Designing a nanobody against an RNA 2',3'-cyclic phosphodiesterase

A helix lying beside a strand poses a mixed chemical problem. At this site on an RNA 2',3'-cyclic phosphodiesterase from Caulobacterales, greasy side chains sit among acids, bases and exposed backbone, and a binder has to cover the former without stranding the polar groups. Nothing here was measured: the structures were predicted, and each effect was judged from how a model rated the interface.

Target sequence: MSLFPELDVPPSDRLFFGIFPPSPVAEAIAGRARDLKGGLGLSGAPLTPDRFHVTLHHIGDYAGLPRGIVAQALEAGEAASSAAPFEATFDQAASFNNRGNNPFVLQGGEGLAELHAFQKALGLAMAHAGLGKQVARQFNPHVTLLYDRALAPETPTAPVSWTVSEFVLIHSLLGQTRHVVLGRWPLKG

Starting nanobody: QVQLVESGGGLVQAGDSLTLSCAASGRTSSIDVSGWFRQHPGKEREFVASIMKIFSITYYADSVKGRFTISRDDVKNMVYLQMNSLKPEDTAVYYCAAAPIYSGRRAPESYDYWGQGTQVTVSS

This is the structural model for those sequences.
Amino acid sequence: MSLFPELDVPPSDRLFFGIFPPSPVAEAIAGRARDLKGGLGLSGAPLTPDRFHVTLHHIGDYAGLPRGIVAQALEAGEAASSAAPFEATFDQAASFNNRGNNPFVLQGGEGLAELHAFQKALGLAMAHAGLGKQVARQFNPHVTLLYDRALAPETPTAPVSWTVSEFVLIHSLLGQTRHVVLGRWPLKG
Amino acid sequence: QVQLVESGGGLVQAGDSLTLSCAASGRTSSIDVSGWFRQHPGKEREFVASIMKIFSITYYADSVKGRFTISRDDVKNMVYLQMNSLKPEDTAVYYCAAAPIYSGRRAPESYDYWGQGTQVTVSS
């Protein structure tokens, strides 16, 4: 199937809704990632603070962003922006098994209840805007700290918290380690 | 820094058409969204229309849908508002606005740069 390069062009453009910790919290997460890496004997390099985020909905990977999908995502973001700010707390680290390229992540429990509610509300806004097929079927909120060949066990960690006061629509340029913000909505209440 | 200058306002009769222009200068390559707002005497600025750089996606206030058209010309660094079927209630000072990141279409707080305004008066 690679005989037709135009038809086989790998996706270079990822579109997703997400939340990003404020700079001081992102720096605290970076410190936590270094400590956990050392304590658990992991080899992977921690992500830089500007890369830490929680993906709410992965809309898709494309060879060039589709105009219609972008327009629908912007409409969904606008509709969901009426939600109130809320707290998010992460208090556990764990690996996701991905065949030797394993994300090591922060996770949470009850301190993420409002994040779950917001993600569901955003999913409803997406469905109303025509993105029902792109709504995440499962939501396991996490912050990826690093990738490693090893798997680490579930490990409690001191809580990391912040007030989620905005969310963003991101165009990620795959392979370029670059996020472009297409929309940023303050949560108003 | 971006500077915005509106032009094309004036006095017209109900039912007439008018084209407003907004010239942008400075670091215009950073602008992701441009828009038009209007301000009636004694009232706050209200949203009229906006256009995004990405795909030229447009939004309109309900009161102007089907009558007004926003457009952009990146070569000239211009944003236009074509106003057709004008009504006396369209009388206002019209402001061009722009922002580096889209954060909503309706709130003036979502826009970083503003022109000085141009008066449009529609007589009955």

Numbering runs sequentially along each chain, without an antibody scheme, and every swap is in the nanobody. At the start, its CDR2 loop lay against the target helix from Arg67 to Leu74, while CDR3 spanned the target's helical Glu78 and the strand from Val181 to Trp185.

The first design, I101Y, underperformed badly in silico. The binder's Ile101 had rested on the target strand at Val181 and Arg184, and tyrosine touched the same residues. The contacts do not explain the drop.

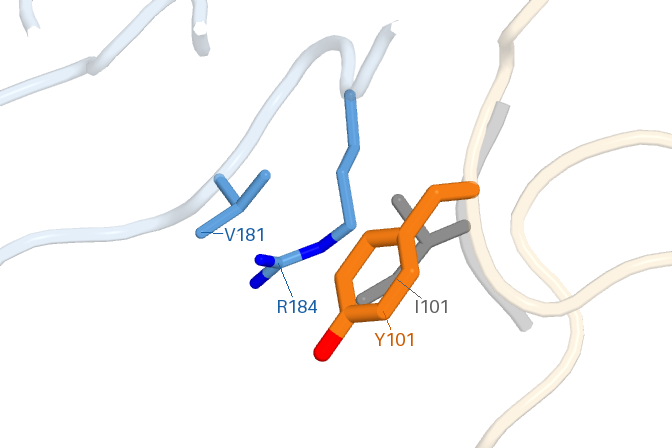
I101Y beside target Val181 and Arg184, with the old side chain gray, the new one orange and the target blue. Each close-up shows one of several predicted models, with close polar atoms joined by dashes; the text follows the consensus of the predictions, so the two can differ.

The combination I54R, I57L and G104A outperformed the start and became the working design. Arg54 kept isoleucine's contact with target Leu182 but left Val70. Leu57 added target Arg67 to the existing Ala71 contact, and Ala104 settled against target Glu78, which glycine had only grazed. The binder's Phe55 traded target Pro66 for Leu182, while its Ser56 and Ser103 gained hydrogen bonds to target Arg67 and Arg184. No single swap can take the credit.

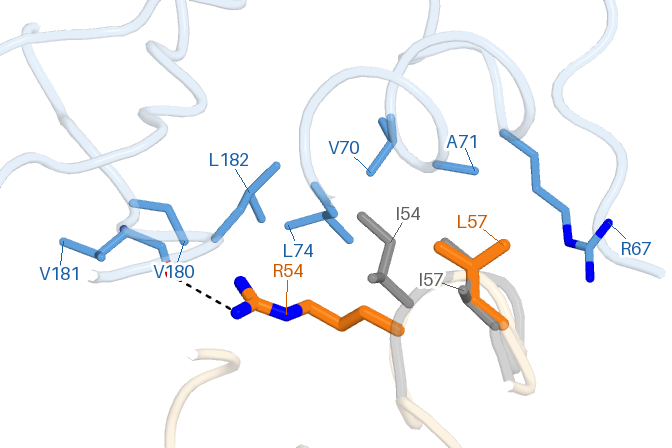
I57L and I54R, with target Arg67, Val70, Ala71 and Leu182.

F55L, S56A and R105F together were strongly disfavored by the calculation. Leu55 touched target Val70 but lacked the ring's packing against Leu65, Arg67 and Leu182. Ala56 preserved its backbone hydrogen bond. Phe105 still lay on target Glu75 and Glu78, but without arginine's salt bridges. The binder's Arg106 picked up Glu75, apparently too little compensation for the lost packing and charge pairing.

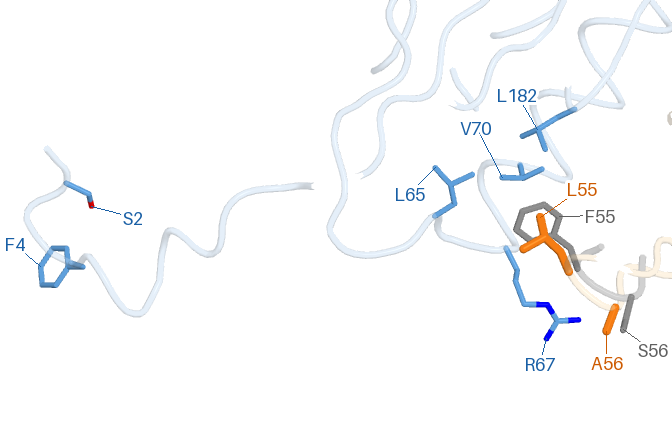
F55L and S56A near target Leu65, Arg67, Val70 and Leu182.

With L57A, Y59N and Y102R, the nanobody fell far behind the working design in silico. The model could not place it reliably, so its new contacts are unknown. The binder's Tyr59 had been peripheral, but Leu57 had covered part of the helix. Tyr102 had packed against target Leu74 and Trp185, hydrogen bonded to Glu78 and paired its backbone with that of Arg184.

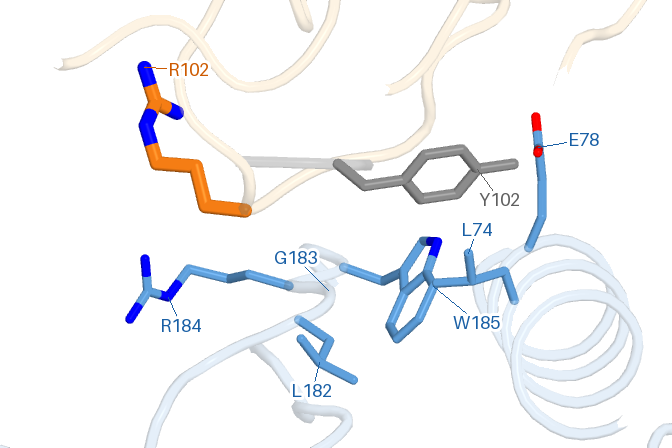
Y102R laid onto the working design's pose, with target Leu74, Glu78, Arg184 and Trp185.

Next came Y102E, S103N and R105Q, which the calculation heavily disfavored. Again no dependable pose emerged. The swaps removed the tyrosine ring, the serine bonded to target Arg184's backbone, and the positive charge facing target Glu75 and Glu78. An acid introduced near Glu78 may have added repulsion.

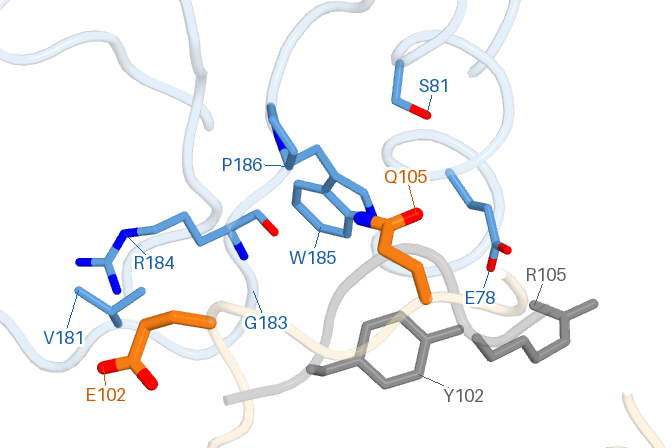
Y102E and R105Q overlaid on the working design's pose, near target Glu78, Arg184 and Trp185.

Y102R on its own underperformed the working design. Arginine merely brushed target Arg184, giving up tyrosine's packing and hydrogen bonds, and it formed no salt bridge with Glu78. This spot between helix and strand seems to suit a flat ring with a polar tip better than a flexible, charged chain.

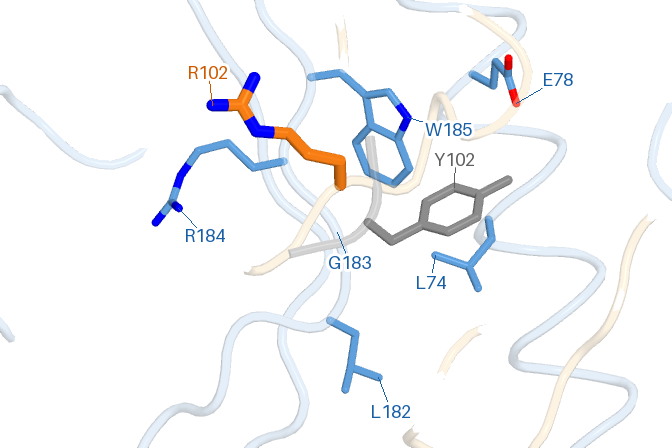
Y102R among target Leu74, Glu78, Arg184 and Trp185.

R54K made no appreciable difference in silico, and Arg54 stayed. Both side chains leaned on target Leu182, suggesting that their shared hydrocarbon stalk matters more than the form of the charged tip.

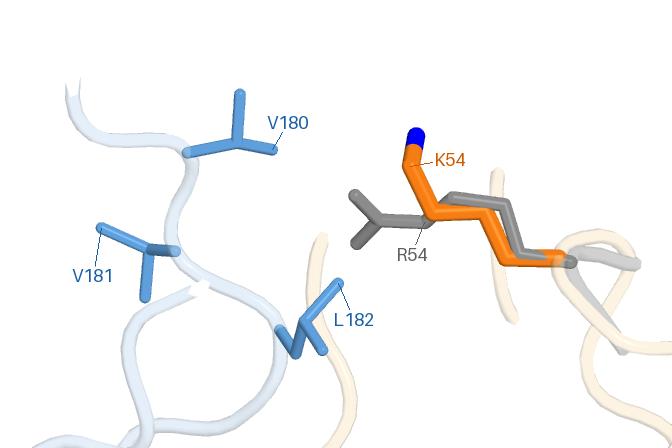
R54K next to target Val180, Val181 and Leu182.

The calculation disfavored Y59E, A104G and R106S as a set. Glu59 and Ser106 made no lasting contact where their predecessors had made only faint ones, and Gly104 no longer sat firmly against target Glu78. The binder also lost Ser103's hydrogen bond and Arg105's salt bridge to target Glu75. Glycine may have loosened the loop, though its effect was not isolated.

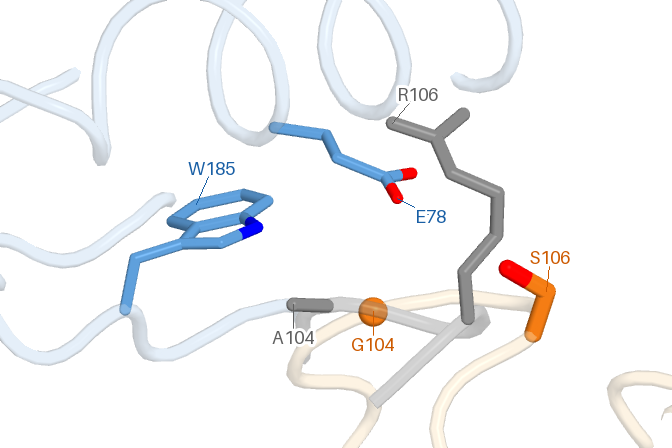
A104G and R106S, with target Glu78 and Trp185.

F55G underperformed by a wide margin, and the model found no convincing placement. Glycine removed the ring that had spanned target Leu65, Arg67, Val70 and Leu182, probably leaving that largely greasy patch uncovered.

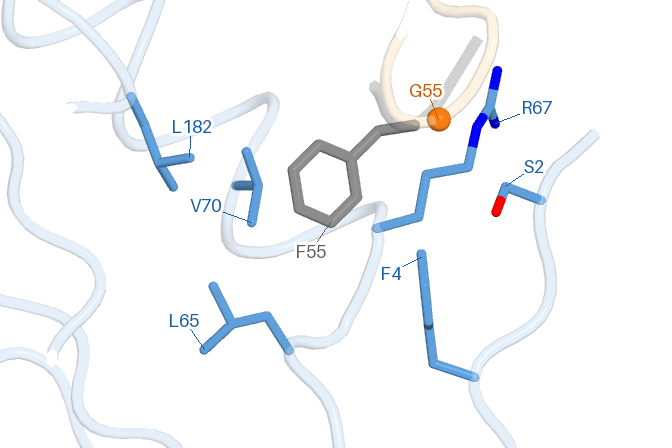
F55G superimposed on the working design's pose, by target Leu65, Arg67, Val70 and Leu182.

L57Y was sharply disfavored, also without a reliable pose. Leucine had fitted against target Arg67 and Ala71. Since both isoleucine and leucine had been accommodated here, tyrosine may simply be too bulky this close to the helix.

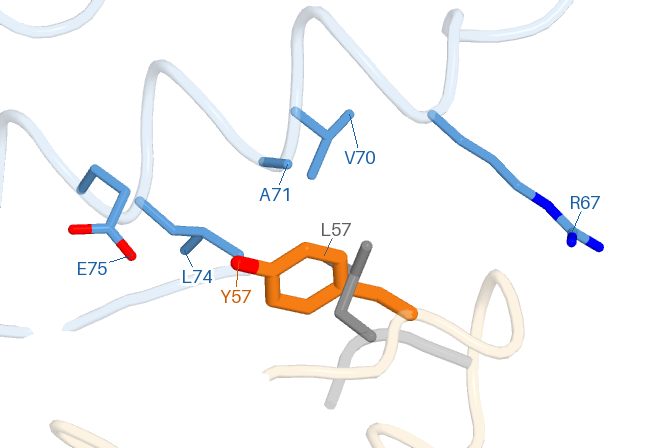
L57Y beside target Arg67, Val70 and Ala71.

A design carrying R54N, Y59L and A104T did far worse in silico. The shorter Asn54 lost hold of target Leu182, and Leu59 found no steady partner. Thr104 still touched target Glu78, but the neighboring binder Arg105 lost its packing and backbone hydrogen bond there. Branching at 104 could have disturbed the loop, although the other swaps may share the blame.

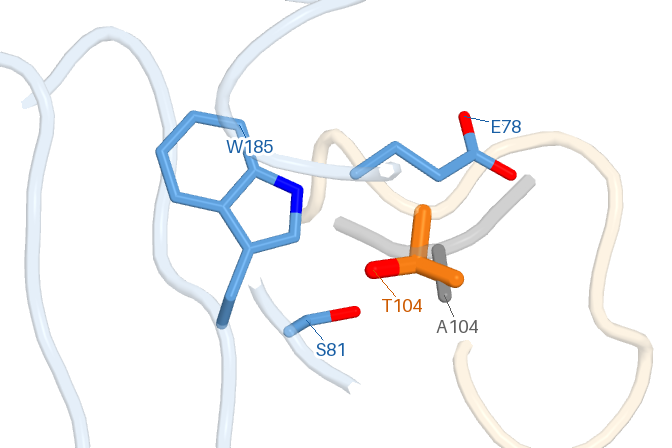
A104T with target Glu78, Ser81 and Trp185.

For F55D, the calculation was strongly unfavorable and yielded no trustworthy pose. Target Arg67 might look like a partner for aspartate, but the surrounding leucines and valine would offer a buried charge little in return for shedding its water.

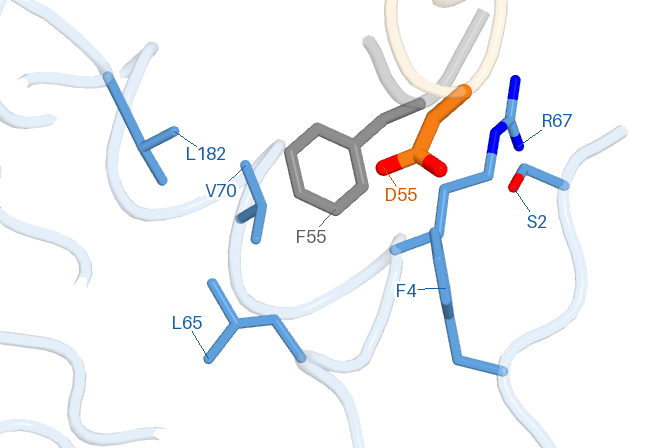
F55D placed on the working design's pose, among target Leu65, Arg67, Val70 and Leu182.

F55L alone underperformed the working design. Leucine kept the backbone hydrogen bond to target Arg67 and packed against Arg67 and Val70, but missed Leu65 and Leu182, even as the binder's Met52 picked up the latter. The penalty was milder than for glycine or aspartate, suggesting that greasiness helps and the ring's breadth helps further.

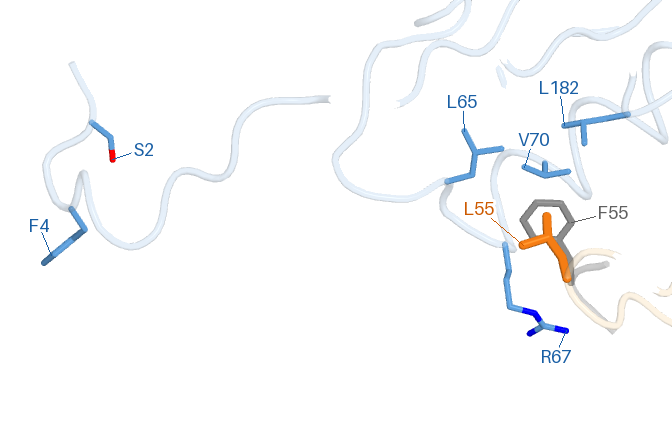
F55L facing target Leu65, Arg67, Val70 and Leu182.

A104R was favored by the calculation and became the working design. Arginine kept alanine's contact with target Glu78 and reached onward, hydrogen bonding to Ser81 and to the backbones of Ser81 and Pro186. The binder's Ser103 also gained a backbone hydrogen bond to target Trp185. These bonds apparently outweighed the cost of packing beside the target's positively charged Lys188.

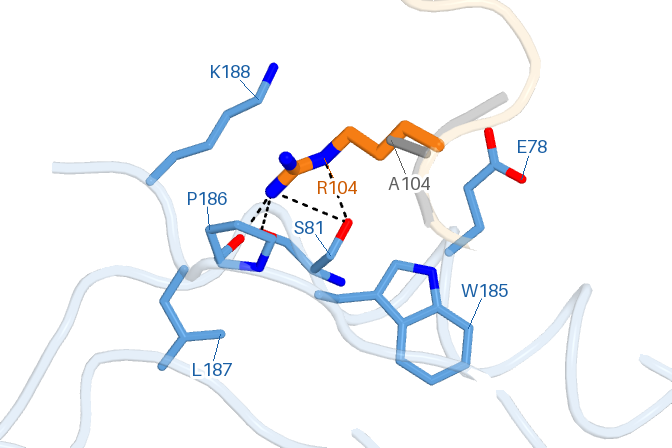
A104R with target Glu78, Ser81, Pro186 and Lys188.

Adding A107D outperformed that design in silico, and the swap was kept. Alanine had made no consistent contact, whereas aspartate formed a salt bridge with target Lys188, possibly also easing the repulsion between that lysine and the binder's Arg104. The hydrogen bond seen earlier between binder Tyr102 and target Glu78 showed up again.

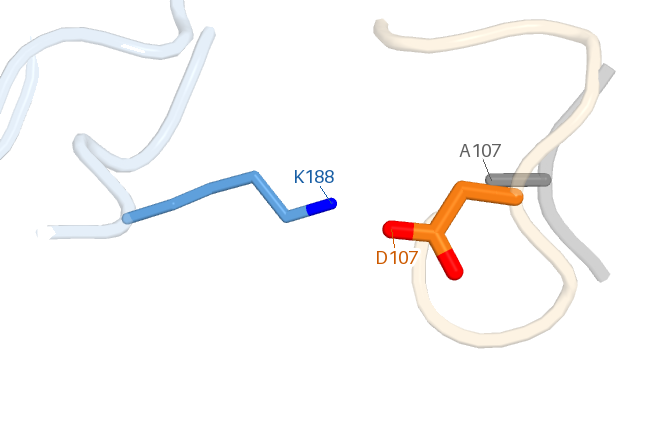
A107D and target Lys188.

The best design overall carried I54R, I57L, G104R and A107D relative to the start. It far outperformed the starting nanobody in silico, with a confidently predicted interface.

Final nanobody: QVQLVESGGGLVQAGDSLTLSCAASGRTSSIDVSGWFRQHPGKEREFVASIMKRFSLTYYADSVKGRFTISRDDVKNMVYLQMNSLKPEDTAVYYCAAAPIYSRRRDPESYDYWGQGTQVTVSS

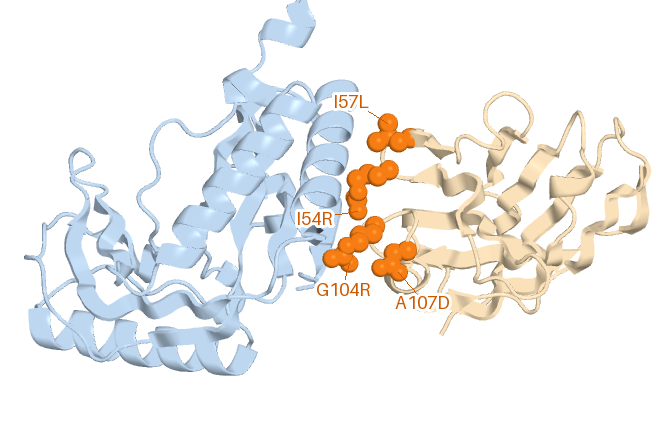
The final complex, with the target pale blue, the binder pale orange and side chains that differ from the start as orange spheres.

For this target, the predictions favor aromatic anchors supported by well-placed polar groups. In the binder's CDR2, they favor phenylalanine at 55 over the target's Leu65, Val70 and Leu182 patch, a modest aliphatic residue at 57 against Ala71, and arginine or lysine at 54 reaching Leu182. In CDR3, they favor isoleucine at 101 on the strand and tyrosine at 102 between target Leu74 and Trp185. Arginine at 104 supplies hydrogen bonds around target Ser81 and Pro186, and aspartate at 107 pairs with target Lys188. The binder's Ser103 bonds to the strand and its Arg105 meets target Glu75 and Glu78, though neither was tested alone. The calculations argue against shrinking or charging position 55, putting tyrosine at 57 or 101, and trading the ring at 102 for a charged side chain.